User: What is the target, and where does the binder sit on it?

Reply: It is a YceI family protein from a Xanthomonadales bacterium. The binder, a nanobody, is modelled against a patch of strands and neighbouring loops. Every structure and outcome here is a prediction, with no binding measurement behind it.

User: These are the sequences, with the nanobody numbered sequentially rather than by an antibody scheme.

Target: MGNRHWQILAGSVLALALTGTATAADHRVSEEDSTLAFSGKVDGEAFDGQFHRFYGQIRFDADDLAKTHFAIDIETGSVDTDSSERDEALATPEWFNSALFPAARFEAEGARVDGDGYRSDGQLTIRGRPRPVSLHYALSEDGSRLRGSARLNRIDWGLGGDDWADDEMVAHAVEVRVDVQLR

Starting nanobody: QVQLVESGGGVVQAGGSLRLSCAASGSNFTITVAAWYRQAPGNVRRLVAAISVASGITNYEDSVRGRFTISRDNAENTVSLQMNSLKPEDTAIYYCNVHYYDLDTGDYEESWGQGTQVTVSS

Structure prediction before any mutation:
């Protein structure tokens, strides 16, 4: 006789589960309604950039953080800093070398609580070189959006080559910001 | 250290096709990028095609786009270049190139094949 409340809850849960079950709930992400942006500094002045083409999958499991998963591919040739001269430079062998390395990739397994949000430690591959990167993020209340950030040191991937290896003109620090729709 | 062996070169008439293959061997490595370069007589070696191994995302030199296809077989550690609609201008030595992570040392390394000749006759 205790099934009446369960049946009501099961009906509601069943409707929600059909739209967002865990196995079918690997969220597809892409540049559509989403941004992958970064900031760097040249000669002490900040500039912003973004990638217009990126896609992959994110699973966030609030009940079992170890099952959280990121696999995101980023087309390096889609970089846009509102400067065609800078964008052309970023594609060259000293920077992304986009002809040889058309993709960067972020992969992470697991998450942990980090303040009011989460942290996932993963590998970011740029120029064929995987390096550890921590993503700090939070989800919207309904779980439909993920907003996060990462701090990178560009020389970990050799970005800038020998000519730009120091931080006199181009800062080593790069701030990354993501705001993605989880579909 | 990864060693590369190319095969599939030869002489073909203009309009014909060839398939180049590159086999990677060694111990305890992970390839991140594979590529084909070519060097025509009197010229510098130039990138023809590249593939990012994890994602499968590719890039091609403009003059071969739509005619050449780079692909890989993860199970066999091979990279192939299917070359269709060949032109005399495609005559060159073709070199396989990989970038890989040496799991024993943690170093990034690059390996080159010895090259295979492709000759396209009129």

The first step is A50F/S55V, both in CDR2. A50 rests against target L100, and S55 against target D73. What happens?

Reply: The pair comes out far behind in the prediction, with no reliable pose. Phenylalanine may crowd L100, and valine offers an acid no polar partner, but either change could be responsible. The starting sequence remains the working design.

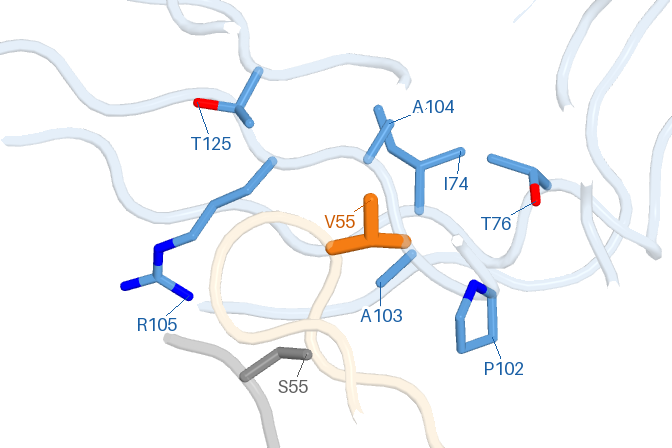
S55V laid onto the earlier pose near target P102, A103 and R105, with the old side chain gray, the new one orange and target residues blue. Only one of the repeated predictions is pictured each time, with dashes for its possible hydrogen bonds; the text follows the consensus of the predictions, so the two can differ.

User: What about V33N? This CDR1 valine touches target L100 and F101.

Reply: It is predicted to be beneficial and joins the working design. N33 keeps the contact with F101 and gives up L100. No new hydrogen bond appears, so the contacts do not explain the gain.

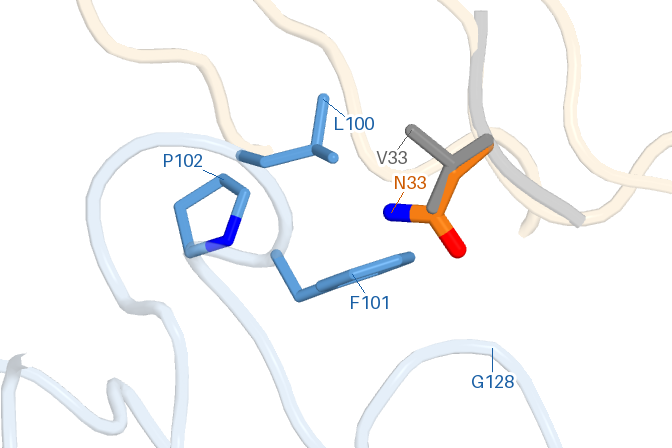
V33N beside target L100, F101 and P102.

User: Next is T58S/H99R. In CDR2, T58 grazes target P102, while H99 in CDR3 lies against target L100 and F101.

Reply: This scores far below the working design and yields no trustworthy pose, so it is dropped. A long, charged arginine plausibly suits those hydrophobic residues less well than a compact ring, though T58S may also contribute.

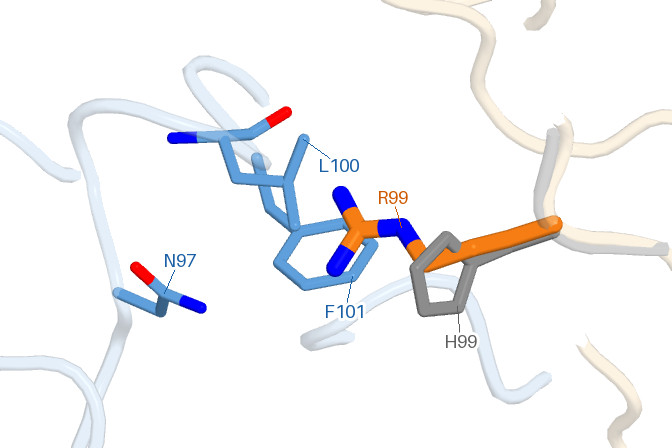
H99R laid onto the earlier pose, with target N97, L100 and F101.

User: How does A50N fare, replacing the alanine that meets target L100?

Reply: Predicted affinity is much lower, and the model cannot place the nanobody with confidence. Alanine stays. Its methyl group probably fits a tight, nonpolar space against the leucine, which would also account for trouble with the earlier phenylalanine.

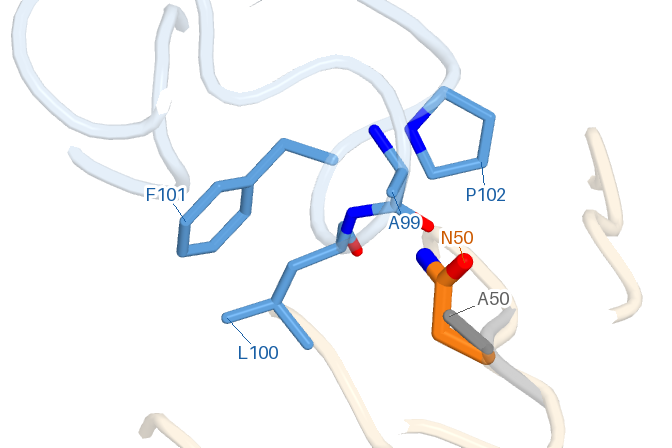
A50N superimposed on the earlier pose, near target A99, L100 and F101.

User: And Y108A? In the working design, this CDR3 tyrosine leans on target R129.

Reply: The change comes out ahead in the prediction and is carried forward with V33N. A108 still touches R129, so the ring is unnecessary for that contact. Removing bulk may let the loop settle more easily, but the contacts show no clear cause.

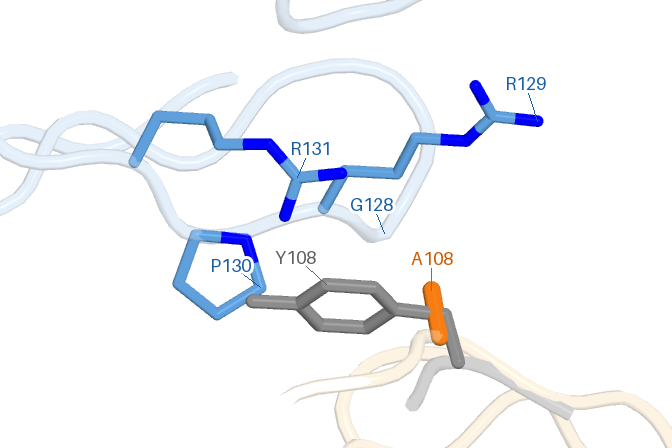
Y108A with target G128, R129, P130 and R131.

User: What does S55R/Y101W do? S55 sits against target D73, and Y101 in CDR3 against target P130.

Reply: It is predicted to be strongly deleterious and is set aside. R55 forms a salt bridge with D73 and reaches target Y55, while W101 stays on P130. However, T32 in CDR1 loses its packing and backbone hydrogen bond with target G128. The larger side chains may shift the nanobody at a cost that the salt bridge cannot repay.

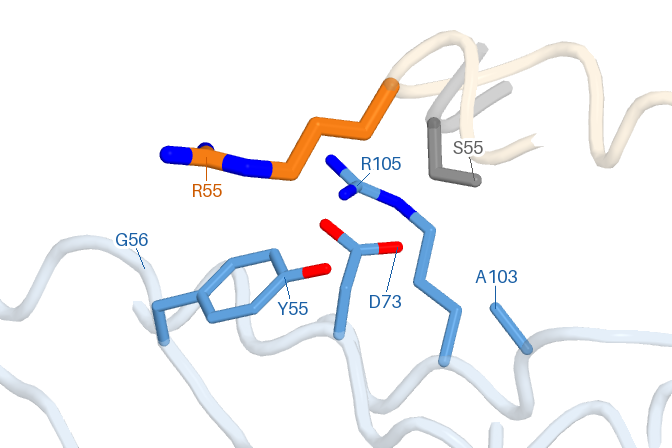
S55R among target Y55, D73, A103 and R105.

User: Consider N59M/Y101L. N59 in CDR2 hydrogen-bonds to the backbone of target A99 and touches A99 and P102. Y101 rests on target P130.

Reply: The variant scores well below the working design, which stands. Both new residues keep the packing, but methionine's side chain cannot make the hydrogen bond to A99, and the bond from T32 to target G128 also disappears. Losing these polar anchors may be the cost, though the two changes cannot be separated here.

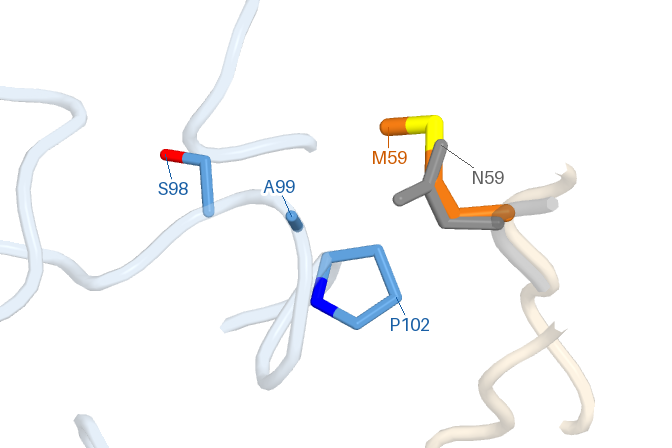
N59M next to target S98, A99 and P102.

User: What of S52F? This CDR2 serine hydrogen-bonds to the backbone of target A103.

Reply: Predicted affinity falls sharply, with no dependable pose, and the serine is retained. Phenylalanine has no hydroxyl and is probably too large for a position so near the target's main chain.

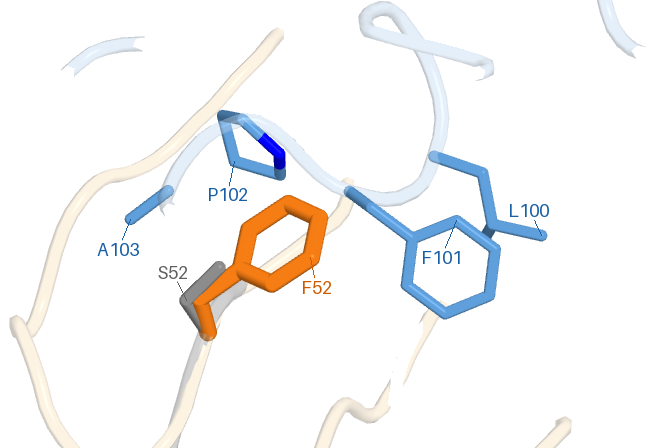
S52F laid onto the earlier pose, with target F101, P102 and A103.

User: Now A35Y/Y101L. A35, in CDR1, only brushes target L100, and Y101 contacts target P130.

Reply: Together they come out far behind in the prediction and are discarded. No convincing pose emerges. Since L101 appeared in a docked variant earlier, crowding by Y35 near L100 is a reasonable suspicion, though it is not tested alone.

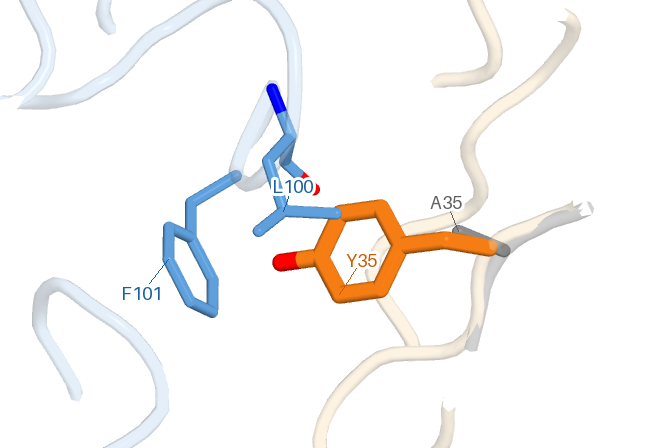
A35Y overlaid on the earlier pose beside target L100 and F101.

User: What does Y101W do by itself, replacing the tyrosine on target P130?

Reply: It is predicted to be neutral, so the working design is unchanged. Tryptophan covers P130 and adds target R129. Meanwhile T32 loses its hydrogen bond to target G128, and framework L47 loses touch with target L100. These effects may cancel. The result also points to S55R, alone or in combination, as the source of the large drop with S55R/Y101W.

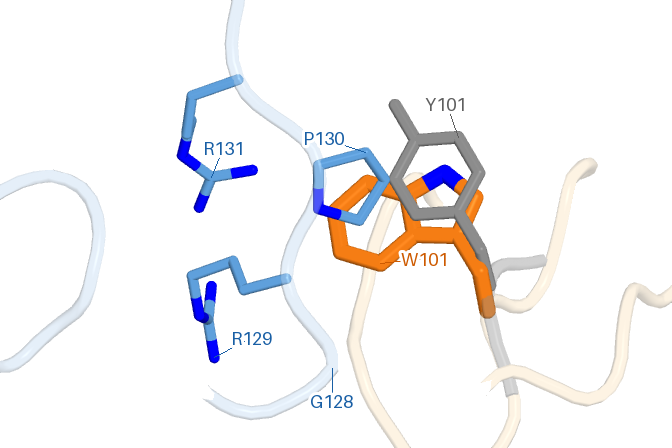
Y101W with target G128, R129, P130 and R131.

User: And G106A, where the CDR3 glycine makes only fleeting contact with target R131?

Reply: It scores about level with the working design and is not adopted. A106 has no persistent contact with the target, so the added methyl probably has little to act on.

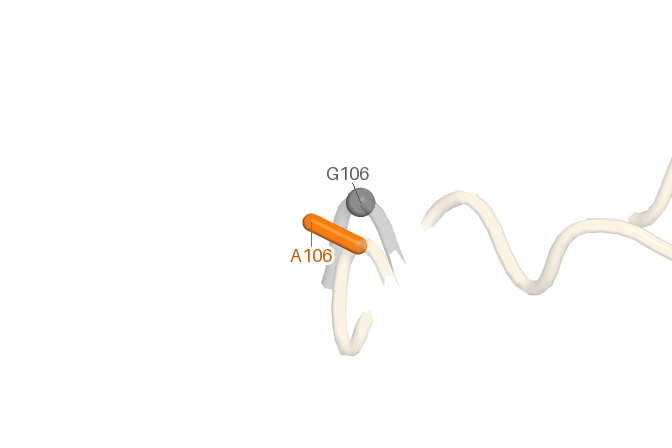
G106A, with no target residue close enough to be drawn.

User: How about N59D/G106Y? N59 bonds to the target's A99 backbone and touches A99 and P102, while G106 skims target R131.

Reply: Predicted affinity is far lower, the pose is uncertain, and neither change is kept. Aspartate has asparagine's shape but cannot donate a hydrogen bond. If N59 donates to the A99 carbonyl, that would fit both this result and the methionine one, although Y106 could also contribute.

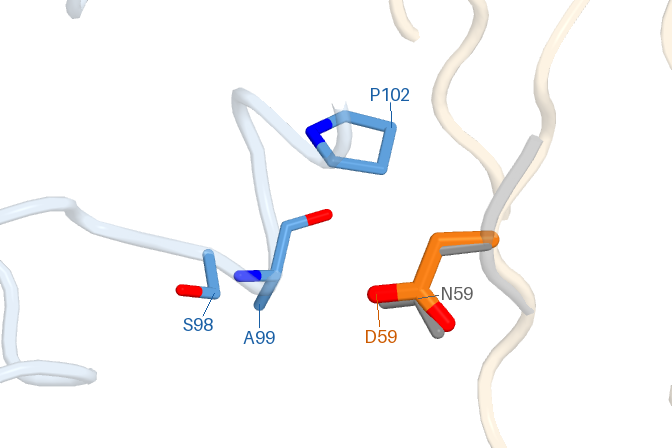
N59D laid onto the earlier pose near target S98, A99 and P102.

User: What happens with S55T, at the serine facing target D73?

Reply: It is strongly deleterious in the prediction, so serine stays. T55 still touches D73, and the contacts give no obvious explanation. Threonine keeps the hydroxyl but adds a branch, which may disturb the CDR2 turn or the close approach to the target.

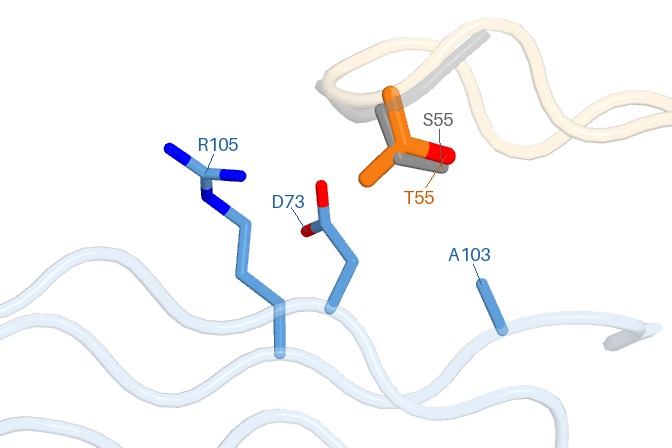
S55T with target D73, A103 and R105.

User: And S55E, replacing the same serine against target D73?

Reply: This scores far below the working design, gives no reliable pose and is left out. Glutamate would bring negative charge up to an aspartate. Yet variants with valine, arginine and threonine also fall far behind, so the shared problem is more likely size or shape.

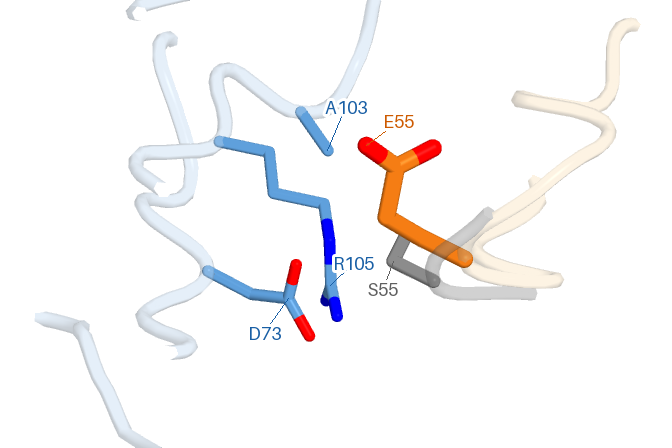
S55E near target D73, A103 and R105.

User: What about A54R/Y101L? A54 in CDR2 lightly touches target R105, and Y101 lies on target P130.

Reply: The pair comes out ahead in the prediction and becomes the working design. R54 lies along R105 despite their like charges and forms a salt bridge with target E107. L101 keeps the contact with P130. S55 gains a hydrogen bond to target D73, while T32 loses both its bond and its packing with target G128.

The new polar contacts plausibly outweigh that loss, but neither change is tested alone. Y101L evidently can be accommodated, which shifts suspicion toward its earlier partners, N59M and A35Y.

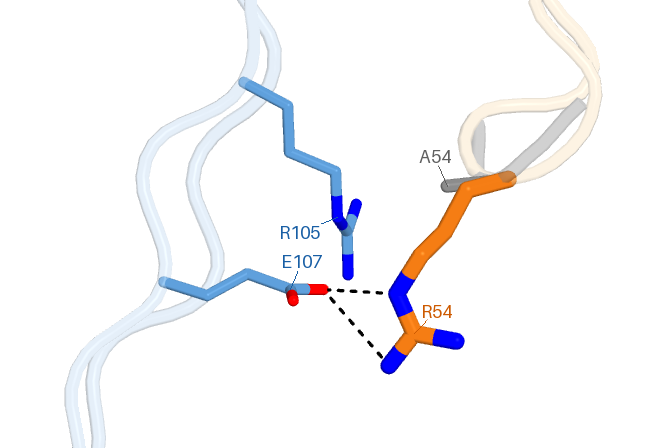
A54R with target R105 and E107.

User: Which design is best overall?

Reply: The one carrying V33N/A54R/Y101L/Y108A. It scores far above the start, and its interface is predicted with confidence.

Final nanobody: QVQLVESGGGVVQAGGSLRLSCAASGSNFTITNAAWYRQAPGNVRRLVAAISVRSGITNYEDSVRGRFTISRDNAENTVSLQMNSLKPEDTAIYYCNVHYLDLDTGDAEESWGQGTQVTVSS

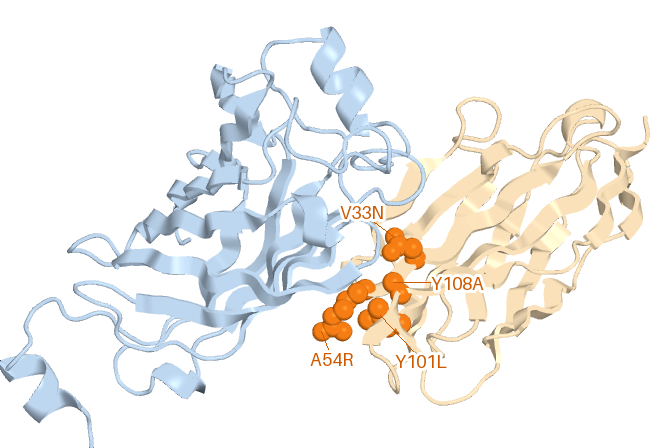
The whole final complex, with the target pale blue, the nanobody pale orange and the side chains that differ from the start as orange spheres.

User: What does this target want from a binder?

Reply: The predictions favor a close fit around the target loop from A99 to P102. Binder L47 and a small, nonpolar A50 cover L100, while N33 and H99 meet F101. I57 lies across target Y55, P102 and A103. Two short polar side chains anchor the binder to the target backbone, S52 at A103 and N59 at A99.

On the charged strands, the predictions favor serine at binder position 55, facing D73, and the best design has arginine at 54 reaching E107. Target P130 accepts an aromatic ring or, alongside R54, a leucine at binder position 101. Alanine is preferred to tyrosine at 108, and T32's contact with target G128 appears dispensable.

Avoid enlarging binder positions 50, 52 and 55, even to gain a salt bridge. On the weaker evidence of paired changes, also avoid bulk at 35, arginine at 99 and losing the amide at 59.